# A minibinder against a methyltransferase

The target is a methyltransferase, or possibly one domain of it: MSVADHYFDELFRNDSDPWAFKQRWYERRKRALCLAVLPCERYSAVFEPGCANGELSAELATRCDSLVCCDTSWRAVELAQQRLTDFDHARVIQARLPQQWPEGRFDLIVFSELGYYLDLDDLHRWIDCALEALTPDGQLLACHWRPDIADCPLDAQRVHDVLAERLSMHRLISHHEQDFLLDLWSRDETSVAVKEFADDRRSDTGSQRRAATGSVP

The starting design is a 71-residue minibinder: MDEKKLEIFGDKVSNAFLKYQALRFAYLNVDGEDKITLTLTSKKGTADYEIDLSDDNIDVEKIFKDFKDNQ

This is the structural model for those sequences.
């Protein structure tokens, strides 16, 4: 047992079974949506604050060369590092944001289920840190639970509205459901299809995959 | 276990971890009333450091430097 129960367990209290939480269809579906909206197949450096038990982190680890995860809870950090043991490029740290921001630059930051715990001043500071940490073509994914959470300073809609005002980035995806918001911003407005077409032209060594005659409608 | 002492020590560990990008994991195990084990992990290996939180002279930065230097 790593740390005192009452100090860290409040974040991981559940209504039934902690291990069953990650298997719920709602959670599995939301993680799949988060991964699917990412326009790059692979990222160089990903930062995921608020990683909890590391289930989204493990999916992200398959899509990047370097992953940094953090959580304020030492219990969450313990769970996430166990989940990520097999990913040599993954780091898990205990940290409180925005105060304890990791060094380095990231081409993807994942802001999931964390923003409504910040007050408005800390949210603005978090955004300042994120903008400084993003690469020139960097992206930000935000995903937040919409129903009320007791004692949270903000709600999901307010967090995403502030992000939209402050990021000065292209919002490539805006997905709204009753239970959560999922937005993706990018400094590079180029679409997946356009990038892939350009890459095919550069990397195609002697073959053309385009049909000789058009099949356009 | 004194929650304030643990929180202060934990903050120092976190701040030191942020400076050493070669480290993958750091975690704390409570072994007794003021006794903890700090486990540090890199790609090259793992080391345990036994810490007595009643000691006012704990130098977390030196522990991390020692780990890095012995990789």
């Amino acid at each position: 047992m790593s740390v005192a129960d009452h100090y860290f367990d409040e974040l991981f209290r559940n209504d039934s079974d902690p291990w069953a939480f990650k298997q719920r269809w709602y959670e599995r579906r939301k993680r799949a949506l988060c991964l699917a909206v990412l326009p790059c197949e692979r990222y160089s450096a990903v930062f995921e604050p608020g990683c909890a038990n590391g289930e989204l982190s493990a999916e992200l680890a398959t899509r990047c060369d370097s992953l940094v995860c953090c959580d304020t809870s030492w219990r969450a950090v313990e769970l996430a590092q166990q989940r990520l043991t097999d990913f040599d490029h993954a780091r898990v740290i205990q940290a409180r944001l925005p105060q304890q921001w990791p060094e380095g630059r990231f081409d993807l930051i994942v802001f999931s289920e964390l923003g409504y715990y910040l007050d408005l001043d800390d949210l603005h500071r978090w955004i300042d840190c994120a903008l400084e940490a993003l690469t020139p073509d960097g992206q930000l994914l935000a995903c937040h639970w919409r129903p009320d959470i007791a004692d949270c300073p903000l709600d999901a809609q307010r967090v995403h509205d502030v992000l939209a005002e402050r990021l000065s980035m292209h919002r490539l995806i805006s997905h709204h459901e009753q239970d959560f918001l999922l937005d993706l911003w990018s400094r590079d407005e180029t679409s997946v299809a356009v990038k892939e077409f350009a890459d095919d032209r550069r990397s195609d060594t002697g073959s053309q995959r385009r049909a000789a005659t058009g099949s356009v409608p | 276990m004194d929650e304030k002492k643990l929180e202060i020590f934990g903050d120092k560990v976190s701040n030191a971890f942020l400076k050493y990008q070669a480290l993958r994991f750091a975690y704390l195990n409570v072994d007794g009333e003021d006794k903890i084990t700090l486990t540090l992990t890199s790609k090259k290996g793992t080391a345990d450091y036994e810490i007595d939180l009643s000691d006012d002279n704990i130098d977390v930065e030196k522990i991390f430097k020692d780990f890095k230097d012995n990789q």

The site centres on a target strand running from Ala90 to Gln94. On one side lie a helix carrying Trp74 and Gln81 and a loop carrying Asp88; on the other is a loop with Gln100 and Pro102. The binder meets this surface mainly with its first helix, its first strand and the loop between them. Of the residues named here, those numbered below 60 are the binder's and the rest are the target's.

All structures and effects on binding described here are computed, not measured. Each mutant is built from, and compared with, the best design so far, called the template.

## The binder's helix and strand

The first mutant combines Leu18Met in the helix with Phe25Ser in the strand. Leu18 lies against Ile93, Gln100 and Pro102, and Phe25 against Gln81 and Val92. The modelled interface improves greatly, and this becomes the template. The binder shifts: Met18 reaches Val68 and Pro102, while Ser25 keeps its predecessor's partners. Ser14 and Asn15 lose their hydrogen bonds, but Ala26 gains backbone bonds with Val92 and Gln94, and Tyr27 meets Trp74. A smaller residue at 25 may let the strands pair more closely, although either edit could be responsible.

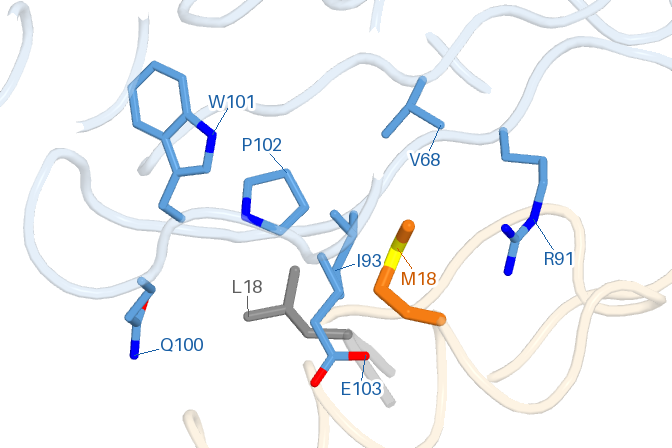
Leu18Met near Val68, Ile93, Gln100 and Pro102, with the old side chain gray, the new one orange and target residues blue. In every panel, a dashed line is a polar contact in that particular model; only those that persist from model to model count as bonds in the text.

Next come Leu23Lys and Tyr27Gln. Loop residue Leu23 bonds to Arg91 through its backbone, while Tyr27 rests on Trp74, Val77, Glu78 and Gln94 and hydrogen-bonds to Glu78. The pair is predicted to weaken binding severely and is dropped. The mutant cannot be placed reliably on the target. Losing the broad ring could explain this, as could adding a positive charge near Arg91.

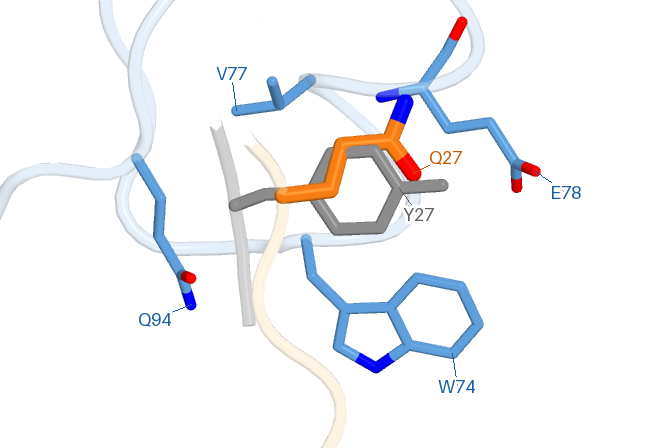
Tyr27Gln, laid onto the template's pose, beside Trp74, Val77, Glu78 and Gln94.

Ser14Val changes a helix residue that now only grazes Ile93 and Gln100. It is predicted to boost binding substantially and joins the template. Val14 sits against Pro102, and Phe17 picks up contact with Val92. Valine's methyl groups probably suit the nonpolar proline ring better than a hydroxyl does.

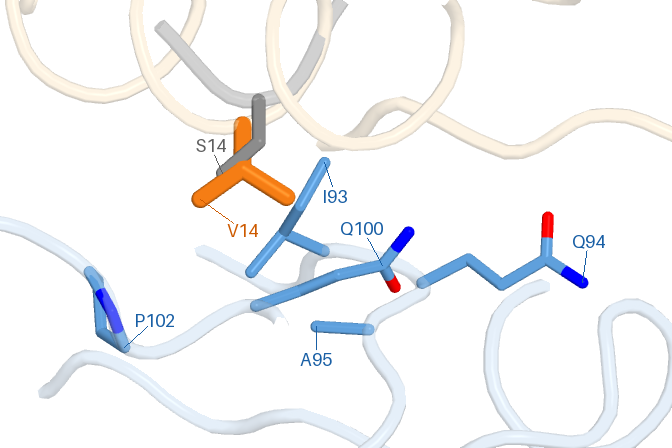
Ser14Val among Ile93, Gln100 and Pro102.

One helical turn along, Phe17Ile replaces a residue whose ring covers Arg91, Val92 and Ile93 and whose backbone bonds to Arg91. The edit is predicted to be very harmful and is not kept. No dependable pose emerges. Isoleucine is also hydrophobic, so shape is the likelier problem: it branches at the beta carbon, putting bulk close to the helix backbone.

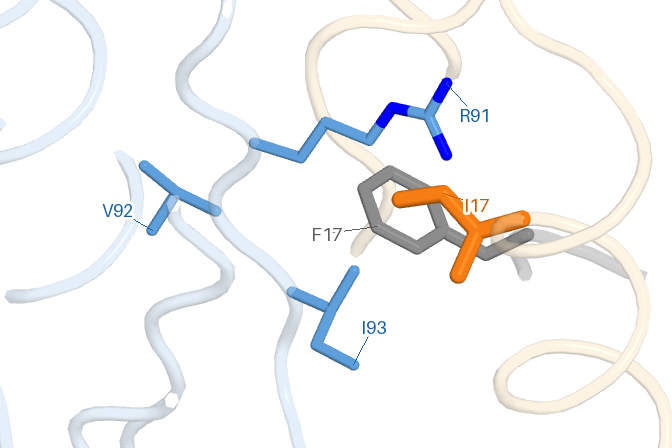
Phe17Ile against Arg91, Val92 and Ile93.

The following mutant carries Val14Lys, Arg24Tyr and Leu53Phe. Val14 touches Pro102, and loop residue Leu53 has no steady partner. Arg24, on the strand, forms a salt bridge with Asp88, hydrogen-bonds to the backbone of Leu84, Thr85, Phe87 and Ala90, and pairs its own backbone with Val92. The modelled interface deteriorates sharply, so the template stands. The binder's placement becomes uncertain. Tyrosine cannot reproduce arginine's network, and lysine brings charge to a nonpolar contact, but their effects cannot be separated.

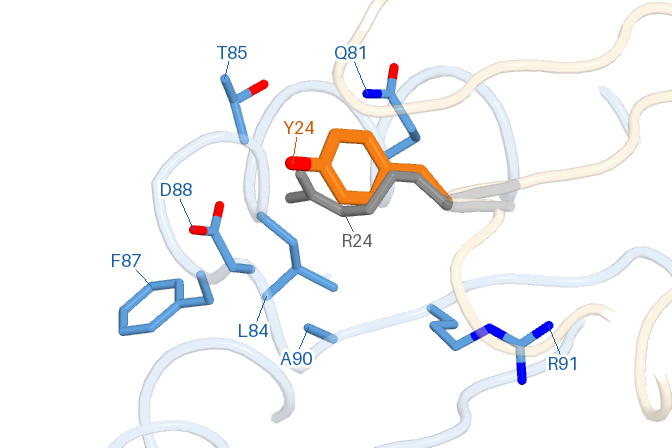
Arg24Tyr, laid onto the template's pose, near Leu84, Thr85, Phe87, Asp88 and Ala90.

## Along the target's Arg91–Gln94 strand

Ser25Glu alters the small residue lying against Gln81 and Val92. Predicted binding diminishes greatly, and serine stays. Glu25 touches only Gln81, Phe17 loses Val92, and Tyr27 no longer rests on Glu78, although Val14 gains Ile93. A long, charged side chain probably fits poorly beside nonpolar Val92 and acidic Glu78.

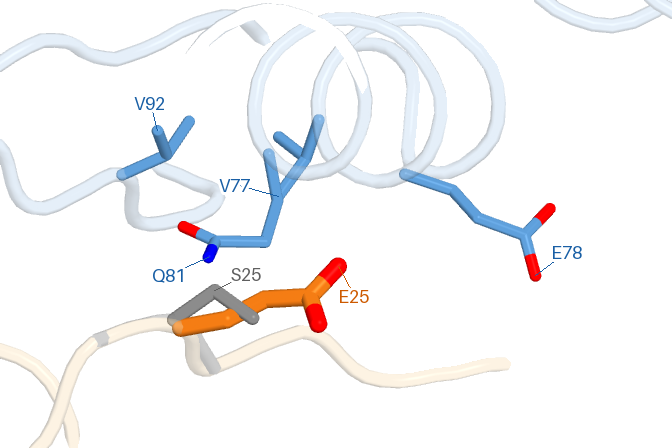
Ser25Glu near Val77, Glu78, Gln81 and Val92.

Phe17Val and Met18Glu together replace the helix residues covering Arg91 to Ile93, Val68 and Pro102. They are predicted to be strongly harmful, and neither is retained. Val17 keeps the backbone bond to Arg91, but its side chain reaches only Ile93. Glu18 leaves methionine's nonpolar partners for Glu103, a like charge. Both that charge and another beta-branched residue at 17 are plausible causes.

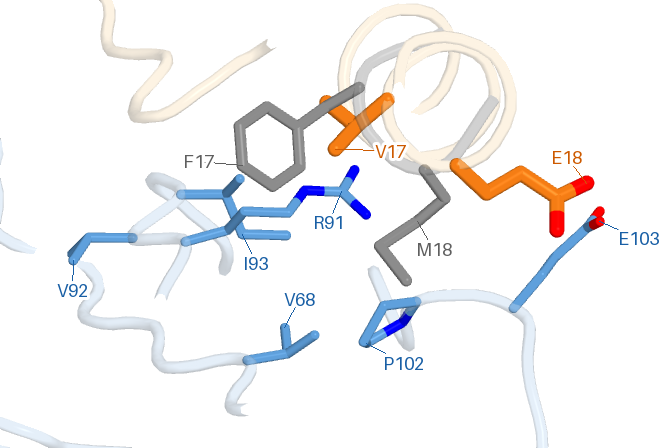
Phe17Val and Met18Glu with Val68, Arg91, Ile93, Pro102 and Glu103.

Phe17Tyr adds a hydroxyl to the ring over Arg91 to Ile93, and the accompanying Ser25Phe restores the original residue beside Gln81 and Val92. This mutant is predicted to weaken binding drastically and is set aside. It finds no convincing position on the target. Phe25 was accommodated in the starting pose but may crowd the shifted one, and the hydroxyl may add its own penalty.

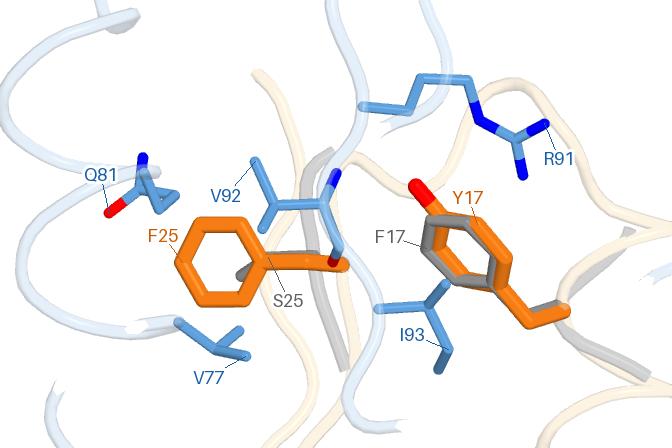
Ser25Phe and Phe17Tyr, laid onto the template's pose, near Gln81, Arg91, Val92 and Ile93.

## The Asp88 and Gln100 loops

Glu7Ile, Met18Val and Arg24Ser arrive together. Glu7, in the helix, brushes Gln99 and Gln100; Met18 contacts Val68 and Pro102; Arg24 engages the Asp88 loop. The modelled interface deteriorates, leaving the template unchanged. Ile7 gains contact with Arg96, Gln99 and Gln100, but Val18 hardly reaches the target and Ser24 keeps only the backbone pairing with Val92. The shorter side chains at 18 and 24 probably lose more than Ile7 adds.

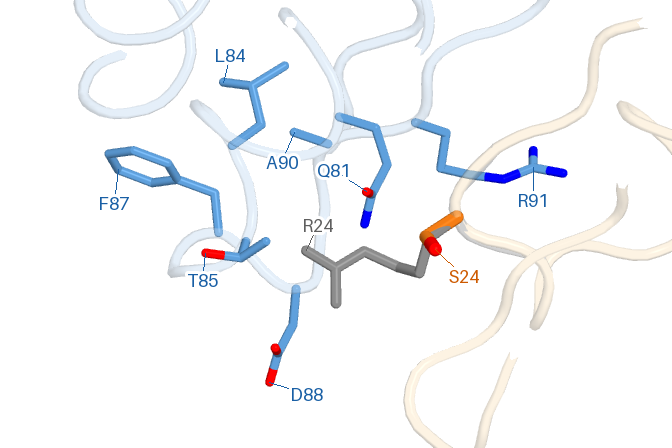
Arg24Ser beside Leu84, Thr85, Phe87, Asp88 and Ala90.

Another mutant makes Gly10Gln and Asp11Ser in the helix and Gln21Pro in the loop. The old residues have only glancing contacts: Gly10 with Gln100, Asp11 with Gln99 and Gln100, and Gln21 with Arg91. The set is predicted to strengthen binding, and all three edits are carried forward. Gln10 hydrogen-bonds to Gln100, Ser11 stays peripheral, and Pro21 makes a backbone bond to Arg91. Replacing glycine may also steady the helix, and proline may stiffen the loop, but no edit can be credited alone.

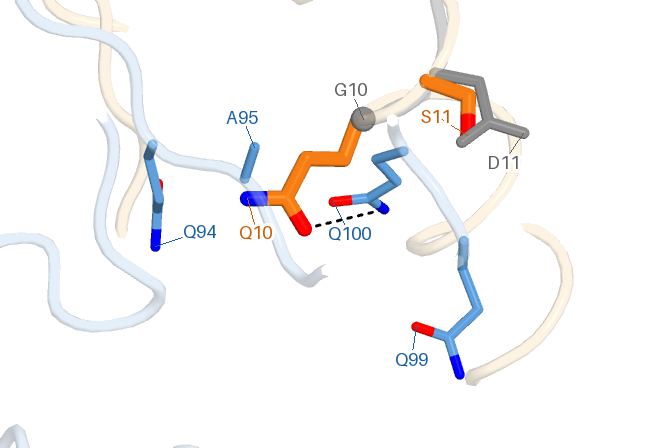
Gly10Gln and Asp11Ser near Gln99 and Gln100.

Glu7Asp and Phe9Leu change the helix residue skimming Gln99 and Gln100 and a neighbour with no lasting target contact. They are predicted to be harmless but offer no advantage, so they are not adopted. Asp7 bonds to Gln100 through its backbone, and Leu9 remains unengaged. This end of the helix seems tolerant of conservative changes.

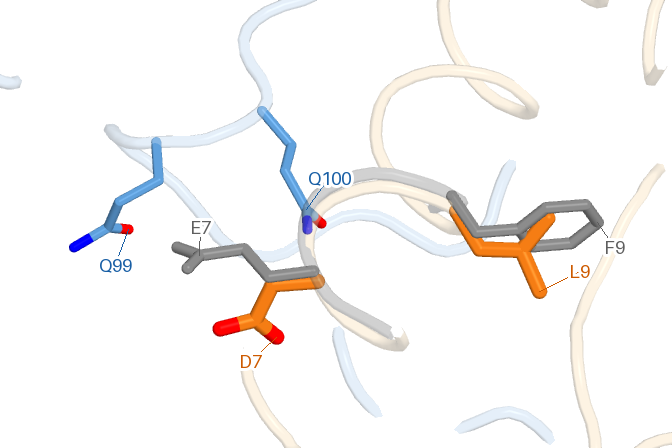
Glu7Asp and Phe9Leu, shown with Gln99 and Gln100.

## The Trp74 helix and the surroundings of Arg91

Tyr27Val removes the ring that spans Trp74, Val77, Glu78 and Gln94, along with its hydrogen bond to Glu78. Predicted binding weakens greatly, and tyrosine is retained. Val27 reaches only Val77, and both Phe17 and Ser25 lose Val92. This single edit suggests that tyrosine's reach and hydroxyl help seat the wider interface, which also fits the earlier mutant containing Gln27.

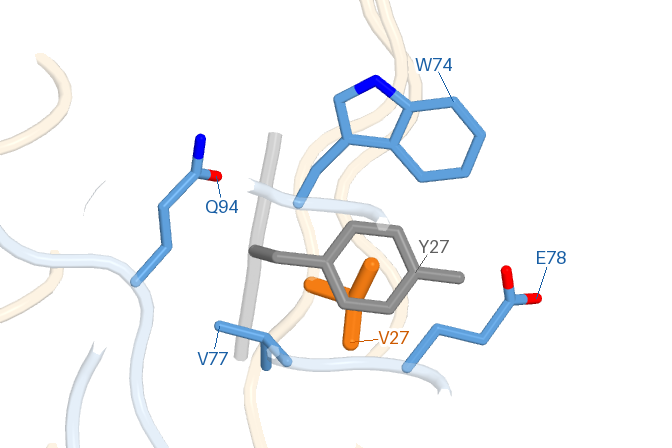
Tyr27Val beside Trp74, Val77, Glu78 and Gln94.

Leu23Val and Lys43Arg affect two loop residues: Leu23 with its backbone bond to Arg91, and Lys43 with its salt bridge to Asp88. Predicted binding is essentially unchanged, as is the template. Both interactions survive, presumably because one uses the main chain and the other needs a positive charge that either residue supplies.

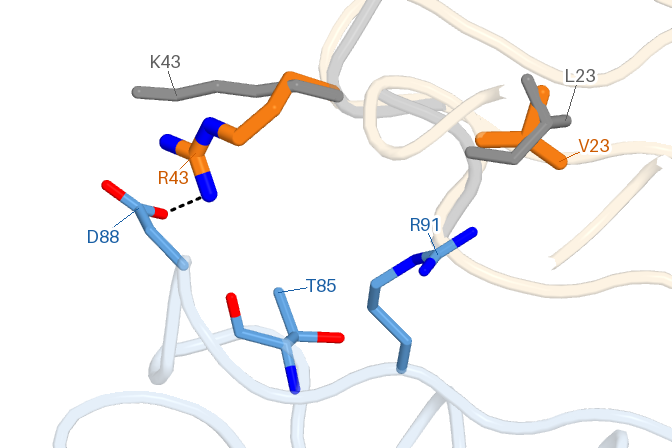
Lys43Arg and Leu23Val near Thr85, Asp88 and Arg91.

Phe17Ala strips away the ring over Arg91 to Ile93, while Leu23Thr changes a residue backbone-bonded to Arg91. The modelled interface fares about as well as before, and the template is kept. Ala17 retains its Arg91 bond and touches Ile93. Tyr20, Pro21 and Thr23 lack the loop's former bonds to Arg91, though Pro21 now leans on that residue and Asn29 hydrogen-bonds to Trp74. The contacts do not fully explain this tolerance. Still, the ring is dispensable in this combination, so the trouble with isoleucine and valine may lie in their branching.

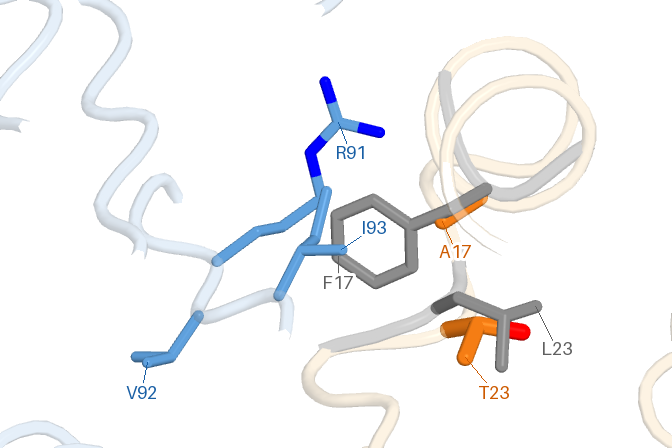
Phe17Ala and Leu23Thr against Arg91, Val92 and Ile93.

Gln10Glu, Met18Phe and Arg24Phe replace the partners of Gln100, of Val68 and Pro102, and of the Asp88 loop, respectively. Together they are predicted to diminish binding and are discarded. Glu10 and Phe18 preserve the old contacts, while Phe24 lies against Gln81, Leu84, Thr85 and Ala90, keeping only the backbone bond with Val92. Val14 also loses Pro102, Phe17 loses Val92, and Pro21 loses its Arg91 bond. The likeliest cost is arginine's polar network, though the other edits may contribute.

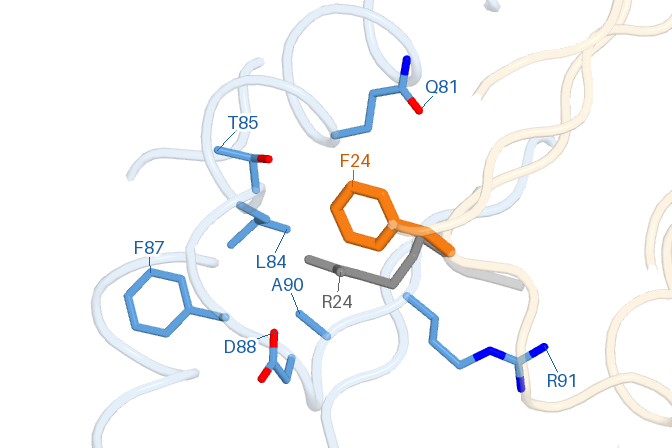
Arg24Phe among Gln81, Leu84, Thr85, Asp88 and Ala90.

## What the target wants

The best design carries Gly10Gln, Asp11Ser, Ser14Val, Leu18Met, Gln21Pro and Phe25Ser. Its interface is modelled with confidence, and it is predicted to bind far better than the start.

Its sequence is: MDEKKLEIFQSKVVNAFMKYPALRSAYLNVDGEDKITLTLTSKKGTADYEIDLSDDNIDVEKIFKDFKDNQ

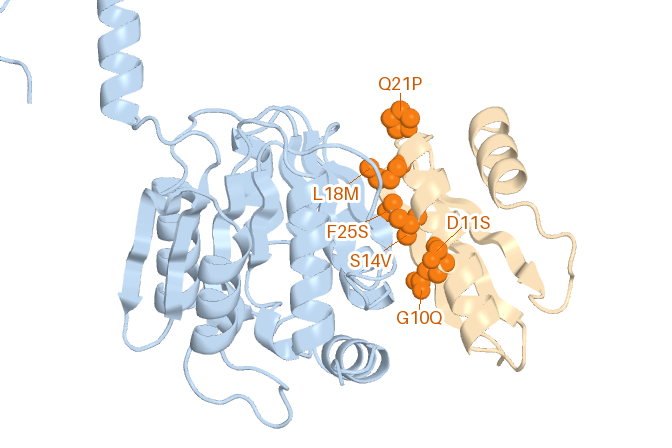
The final complex, with the target pale blue, the binder pale orange and side chains that differ from the start as orange spheres.

The predictions favor a binder strand that pairs with the target's Val92 and Gln94, carrying a small serine at 25 and a tyrosine at 27 to span the Trp74 helix. They also favor arginine at 24 for the Asp88 loop, although it was only ever replaced alongside other edits. Either lysine or arginine serves at 43.

On the helix, the preferred residues are nonpolar ones facing Pro102: valine at 14 and, less certainly, a long side chain such as methionine at 18. Position 17 takes phenylalanine, or alanine in the one combination tried. Gln10 and Pro21 are supported only as part of a group, while 7, 9 and 23 accept conservative changes.

The clearest things to avoid are isoleucine at 17, glutamate at 25 and valine at 27, each predicted to be very harmful alone. Combined edits also caution against charge at 14 or 18, bulk at 25 and giving up Arg24.